The starting design is a 78-residue minibinder whose two helices lie against a PadR-like family transcriptional regulator from Corynebacterium.

Target sequence: MWKFDAASSLLPVAVLASIGKTPAHGYEIRQRLSENGFGEFKGGTIYPLLKRLEEAELVTATWDIPGTGPTRKVYELSQAGKEIVDKEINNIERLLNVIKAFSEGN

Starting binder: HNKSPGEKKDLQKAIKAWDKIMLDQLEARLDEMQANHKKDLKKREKAGETKKAADAEMAEFLAFRKAFTKLFKATFIN

Predicted structure:
Amino acid sequence: MWKFDAASSLLPVAVLASIGKTPAHGYEIRQRLSENGFGEFKGGTIYPLLKRLEEAELVTATWDIPGTGPTRKVYELSQAGKEIVDKEINNIERLLNVIKAFSEGN
Amino acid sequence: HNKSPGEKKDLQKAIKAWDKIMLDQLEARLDEMQANHKKDLKKREKAGETKKAADAEMAEFLAFRKAFTKLFKATFIN
Repeated sequence: MWKFDAASSLLPVAVLASIGKTPAHGYEIRQRLSENGFGEFKGGTIYPLLKRLEEAELVTATWDIPGTGPTRKVYELSQAGKEIVDKEINNIERLLNVIKAFSEGN
Repeated sequence: HNKSPGEKKDLQKAIKAWDKIMLDQLEARLDEMQANHKKDLKKREKAGETKKAADAEMAEFLAFRKAFTKLFKATFIN
């Protein structure tokens, strides 16, 4: 019997939201998703998505050149990315409010 | 607080790219689920389940896929 995890279909929204106010490496994005109960996602899923988000200018990336280890990208939300996160939060809130209203008889 | 014409054009371009990213994620997830379900049904047929039962379960998934895709587009796609 199949079971659908609806959260994984919203992964792009979760990725943008997880960056938020604190710039993040891709590794840290995966950690934030796991620690906040959204799910565990492989690098093979997250890094191509981050590339597409950067190409769409929803995130900006700078290179972090550490004293040891590999050079890594640090991602920040662009202004458009912030606006997209707000838009999608509003869409979800509107749907939640409709469900609550039906449940409560409002 | 009104956006300039250049800012509105940039946001509209970003929204179009965003819609494609969202739809592609949905499709990839649903494709993966469908493939996994097909494999599961094939194993169950080899274990004795009828093809009629397997076809009915696949049809149920495809109906869900169609309905969920419609809901997803109405909720998140501009």

On the binder's first helix, Trp18, Ile21 and Met22 cover a largely hydrophobic patch around target Pro12. On the second, Phe61, Phe64 and Phe68 gather around the target's N-terminal loop, which carries Trp2 and Phe4. All structures and outcomes here are computed rather than measured. Each mutant is compared with the parent, the best design up to that point.

## Glutamate 60 to aspartate

Binder Glu60, on the second helix, only grazes target Trp2. Does changing it to aspartate weaken or strengthen the association?

It does neither in the prediction, and the parent stays. Asp60 forms a hydrogen bond to target Trp2, but this apparently adds little.

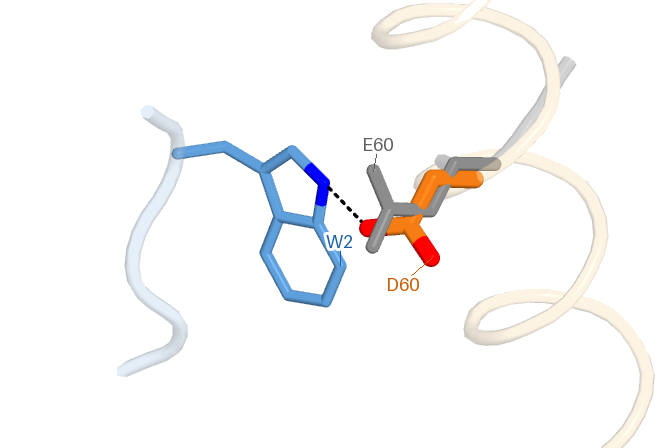
Glutamate 60 to aspartate, with the old side chain in gray, the new one in orange and target Trp2 in blue. Dashes in these pictures mark polar contacts in a single prediction; a bond that most other predictions lack is treated as absent in the text.

## Glutamine 25 to asparagine

Binder Gln25, on the first helix, hydrogen-bonds to the backbone of target Ser8 and rests against Ser9 and Pro12. Is binding preserved, improved or reduced with asparagine?

Predicted binding improves, and this mutant becomes the parent. Asn25 hydrogen-bonds to the target backbone at both Ser8 and Ser9 while still touching Pro12, and binder Phe68 gains contact with target Ser9. A polar group on a shorter stem may be better placed for this stretch of backbone.

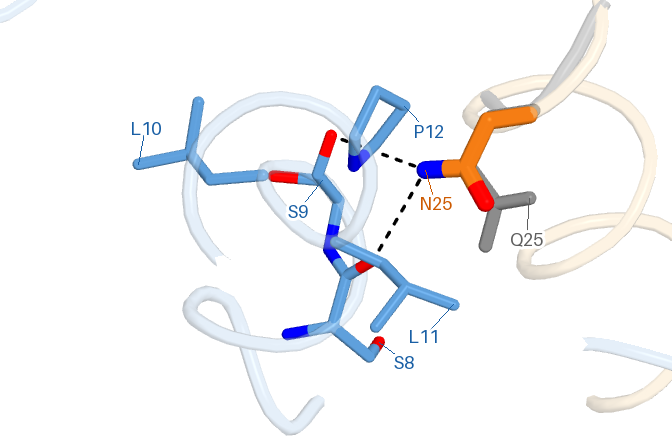
Glutamine 25 to asparagine, beside target Ser8 through Pro12.

## Leucine 11 to phenylalanine

In this parent, binder Leu11, early in the first helix, leans on target Ala80. What's the verdict on phenylalanine?

Neutral: predicted binding is unchanged, and leucine stays. The ring spreads across target Ala80, Glu83 and Ile84, so covering more of this patch seems to bring little reward.

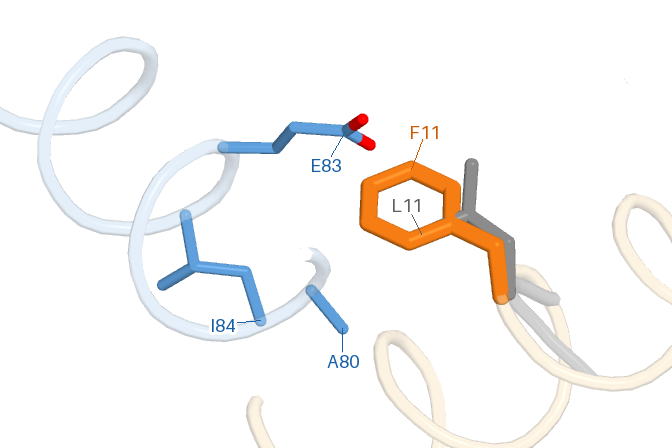
Leucine 11 to phenylalanine, with target Ala80, Glu83 and Ile84.

## Leucine 11 to glutamate

How does binding fare when the same binder leucine, lying against target Ala80, becomes glutamate?

Modelled binding is about the same, and the substitution is not kept. Glu11 puts a negative charge near target Glu83. Like charges repel, but water may screen them at this edge of the interface.

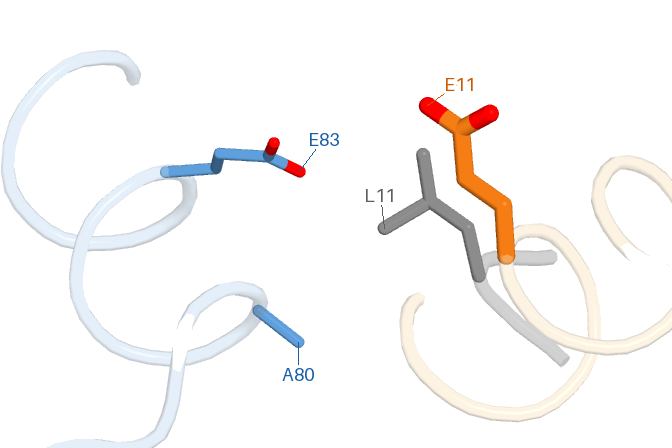
Leucine 11 to glutamate, with target Ala80 and Glu83.

## Asparagine 25 to histidine

Binder Asn25 bonds to the backbone of target Ser8 and Ser9 and touches Pro12. Would histidine make the binder hold on more firmly?

No, it is predicted to hold about as firmly, so asparagine remains. His25 keeps the bond to target Ser8 and lies against the target's Ser9, Leu11 and Pro12. Wider packing may offset the lost hydrogen bond. Histidine also resembles asparagine in carrying a polar nitrogen closer to the main chain than glutamine does.

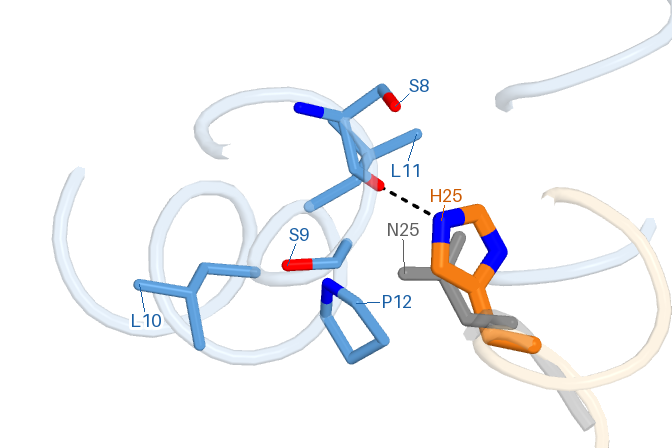
Asparagine 25 to histidine, beside target Ser8 through Pro12.

## Phenylalanine 64 to leucine

Binder Phe64, on the second helix, presses against target Trp2 and Phe4. Does leucine loosen or tighten the association?

Neither, by the prediction, and the parent stands. Leu64 reaches the same target rings, while binder Met33, Phe61 and Phe68 pick up contacts with target Asp5, Phe4 and Ala6, respectively. A smaller hydrophobic side chain seems sufficient, perhaps because its neighbours adjust.

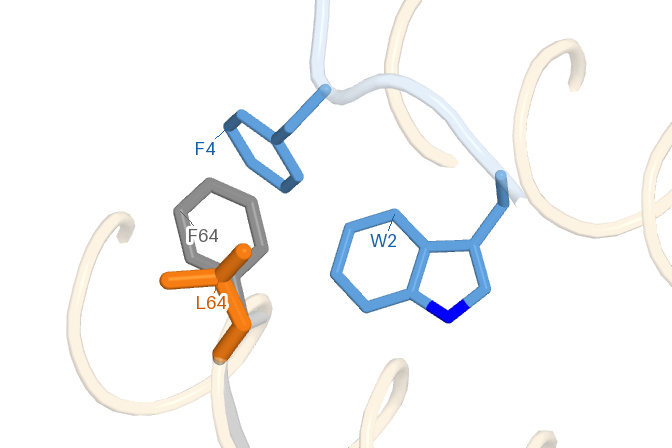
Phenylalanine 64 to leucine, with target Trp2 and Phe4.

## Arginine 29 to asparagine

Binder Arg29, on the first helix, rests on target Ser8 in the parent. Is binding preserved, improved or reduced when it becomes asparagine?

Computed binding is preserved, and arginine stays. Asn29 still touches target Ser8 and hydrogen-bonds to its backbone, but binder Leu30 loses contact with target Phe4. The gain and loss may cancel.

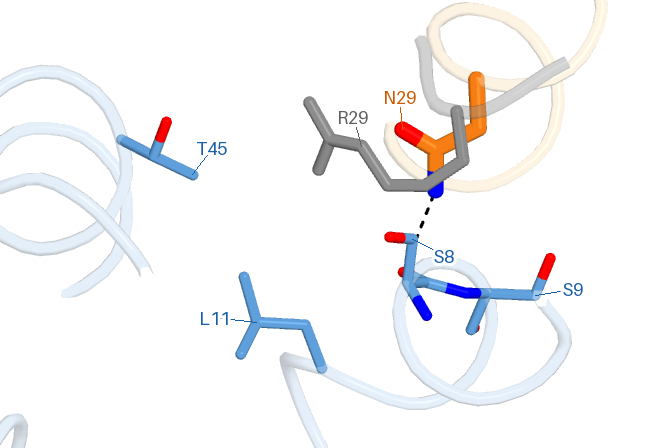
Arginine 29 to asparagine, with target Ser8, Ser9, Leu11 and Thr45.

## Phenylalanine 76 to histidine

Binder Phe76, at the end of the second helix, nestles against target Leu10, Asn91 and Ile92. What's the verdict on histidine?

Unfavourable, with weaker predicted binding, so phenylalanine is retained. His76 still meets target Asn91 and Ile92 and adds a hydrogen bond to Glu88, but it loses Leu10. The new bond probably cannot repay the cost of placing a smaller, polar ring among hydrophobic side chains.

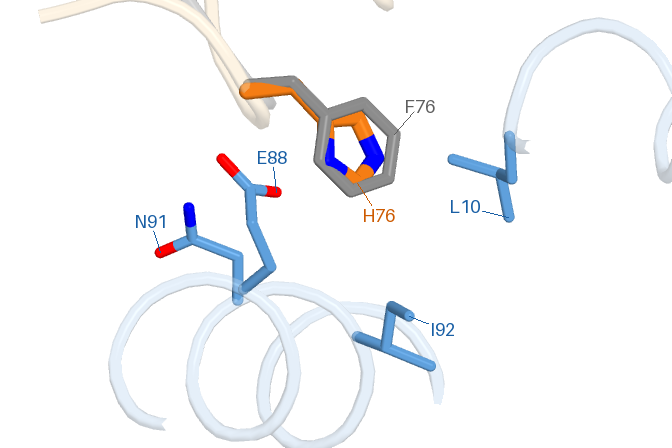
Phenylalanine 76 to histidine, with target Leu10, Glu88, Asn91 and Ile92.

## Methionine 33 to serine

Binder Met33, on the first helix, lies along Trp2, Lys3 and Phe4 of the target's loop. What does serine do to binding?

It improves predicted binding, and this mutant, which also carries Asn25, becomes the parent. Ser33 keeps contact with target Phe4 and hydrogen-bonds to the backbone of target Lys3. Binder Arg29 now reaches target Phe4, and binder Phe68 reaches target Ala6. Loops often leave backbone groups free to pair, so a polar anchor may help seat this one.

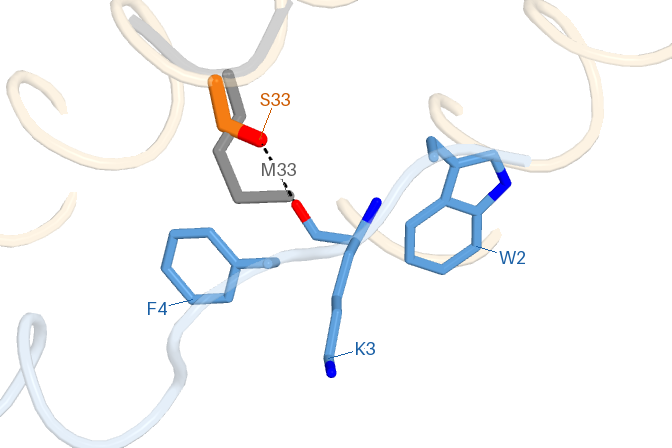
Methionine 33 to serine, with target Trp2, Lys3 and Phe4.

## Leucine 11 to phenylalanine, alongside Ser33

Binder Leu11 now only brushes target Glu83. Would phenylalanine give this parent a firmer hold?

No, the expected hold is much as before, and leucine stays. Phe11 settles against target Glu83 and Ile84, which again suggests that extra contact here counts for little.

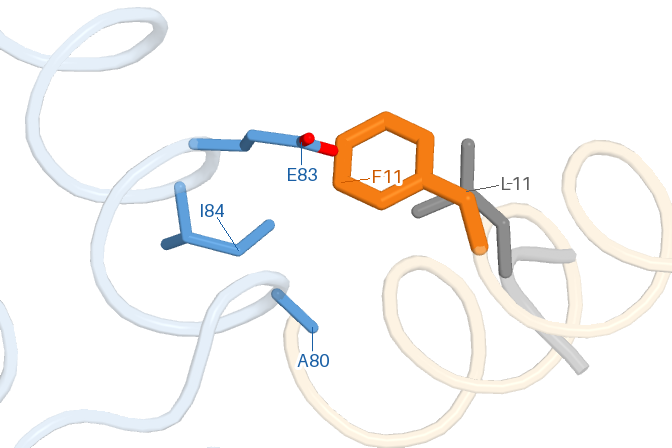
Leucine 11 to phenylalanine, near target Ala80, Glu83 and Ile84.

## Glutamate 27 to asparagine

Binder Glu27, on the first helix, makes no lasting contact with the target. Does asparagine weaken or strengthen the association?

It is predicted to do neither and is not carried forward. Asn27 also stays clear of the target, which probably explains why losing the charge matters so little.

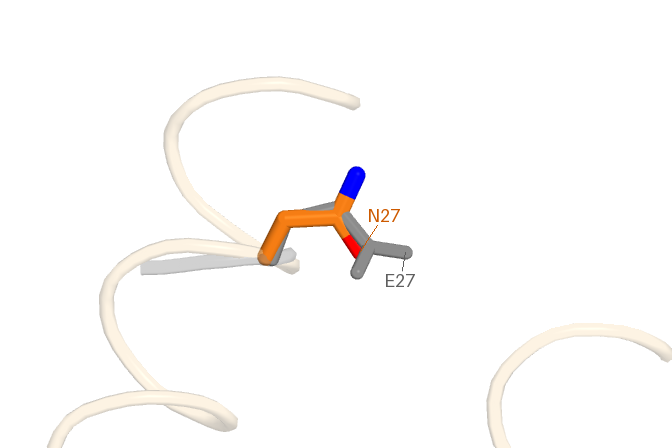
Glutamate 27 to asparagine, with no target residue near enough to draw.

## Asparagine 78 to serine

Binder Asn78, at the chain's C-terminal tip, just skims target Lys87. Is binding preserved, improved or reduced with serine?

Preserved, according to the prediction, and the parent is unchanged. Ser78 meets target Lys87 just as lightly, so neither side chain seems to contribute much.

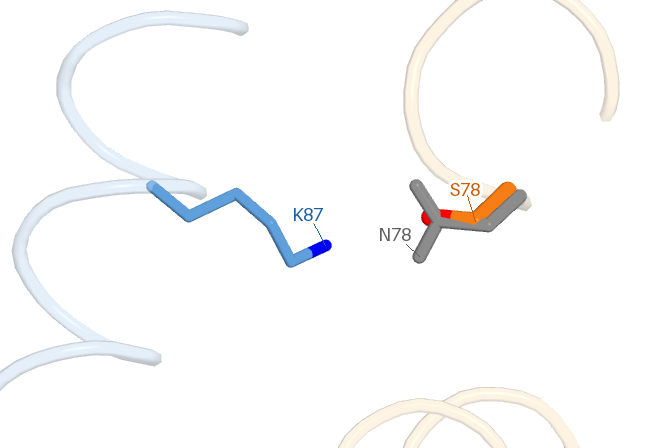
Asparagine 78 to serine, with target Lys87.

## Leucine 11 to threonine

What's the verdict on replacing binder Leu11, in glancing contact with target Glu83, with threonine?

Neutral: modelled binding holds level, and leucine remains. Thr11 has no consistent contact with the target. Since aromatic, acidic and small polar replacements all fare alike, this position appears peripheral.

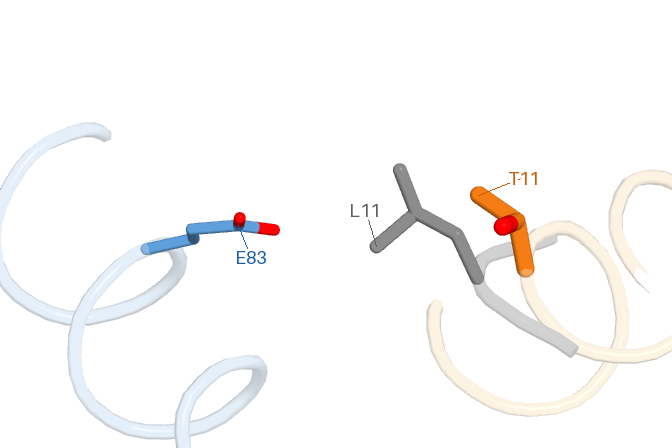
Leucine 11 to threonine, with target Glu83.

## Phenylalanine 61 to valine

Binder Phe61, on the second helix, sits against target Trp2. How does binding respond to valine?

Predicted binding is unchanged, and phenylalanine stays. Val61 still touches target Trp2, while binder Ser33 trades its hydrogen bond to the target's Lys3 backbone for one to Trp2. The loop seems able to accommodate a smaller hydrophobic partner while keeping a polar link.

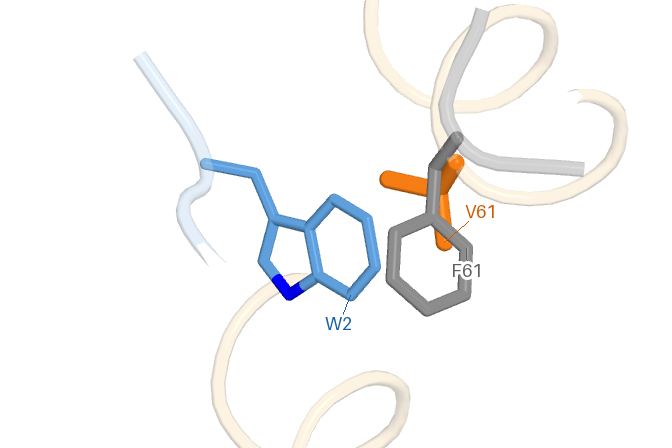
Phenylalanine 61 to valine, with target Trp2.

## Leucine 71 to phenylalanine

Binder Leu71, on the second helix, has no settled contact with the target. With phenylalanine there, would the binder grip more firmly?

No, the computed grip is about the same, and the parent stands. Even the larger ring finds no regular partner on the target, the likely reason that nothing changes.

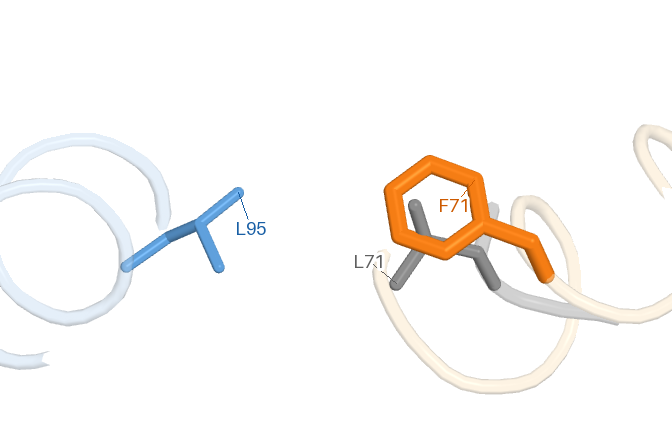
Leucine 71 to phenylalanine, with target Leu95.

## Serine 33 to tyrosine

Binder Ser33 bonds to the backbone of target Lys3 and touches Phe4. Does tyrosine weaken or strengthen the association?

It does neither in the prediction, so serine is kept. Tyr33 retains the backbone hydrogen bond and stretches along target Trp2, Lys3 and Phe4. Because a bulky residue does as well as a small one, serine's advantage over methionine more plausibly comes from hydrogen bonding than from size.

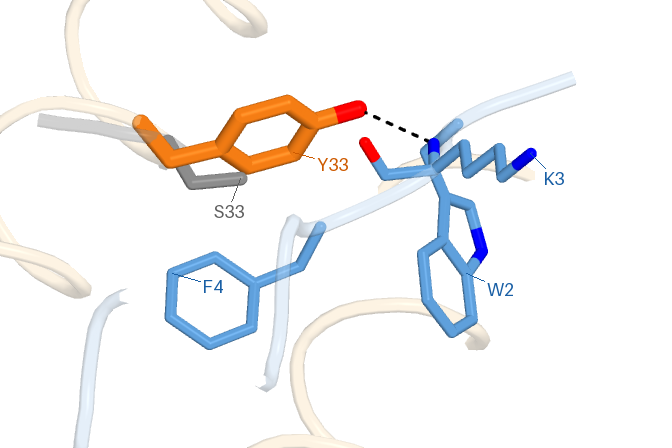
Serine 33 to tyrosine, with target Trp2, Lys3 and Phe4.

## Which design ranks highest?

The best design combines glutamine 25 to asparagine with methionine 33 to serine. Its predicted binding is far better than that of the starting design, and its interface is modelled with confidence.

Final binder: HNKSPGEKKDLQKAIKAWDKIMLDNLEARLDESQANHKKDLKKREKAGETKKAADAEMAEFLAFRKAFTKLFKATFIN

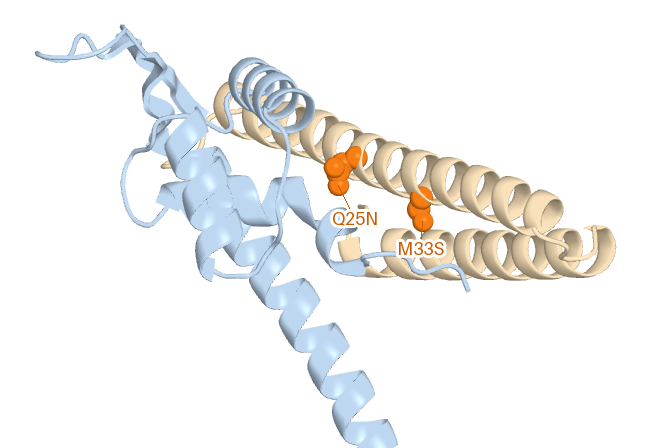
The whole final complex, with the target in pale blue, the binder in pale orange and the substituted side chains, Asn25 and Ser33, as orange spheres.

## What does this target want from a binder?

The predictions favour a hydrophobic interface supported by hydrogen bonds to the backbone near the target's N-terminus. Binder position 25 does best with asparagine or histidine beside target Ser8 and Ser9. Position 33 does best with serine or tyrosine, either of which can bond to the backbone of target Lys3. At position 76, phenylalanine is favoured over histidine against target Leu10 and Ile92. Binder positions 61 and 64 cover the target's loop, and they individually tolerate the smaller hydrophobic residues valine and leucine, respectively.

Binder Trp18, Ile21 and Met22 cover the patch around target Pro12, with Trp18 also hydrogen-bonding to target Glu88, and binder Asp24 forms a salt bridge with target Arg52. These residues look central in the model, though no mutant tests them.

The predictions argue against giving up hydrophobic packing at binder position 76 for a polar contact, and against glutamine at 25 or methionine at 33. They show no reward for added bulk at 11 or 71, or for the polar exchanges tried at 27, 29, 60 and 78.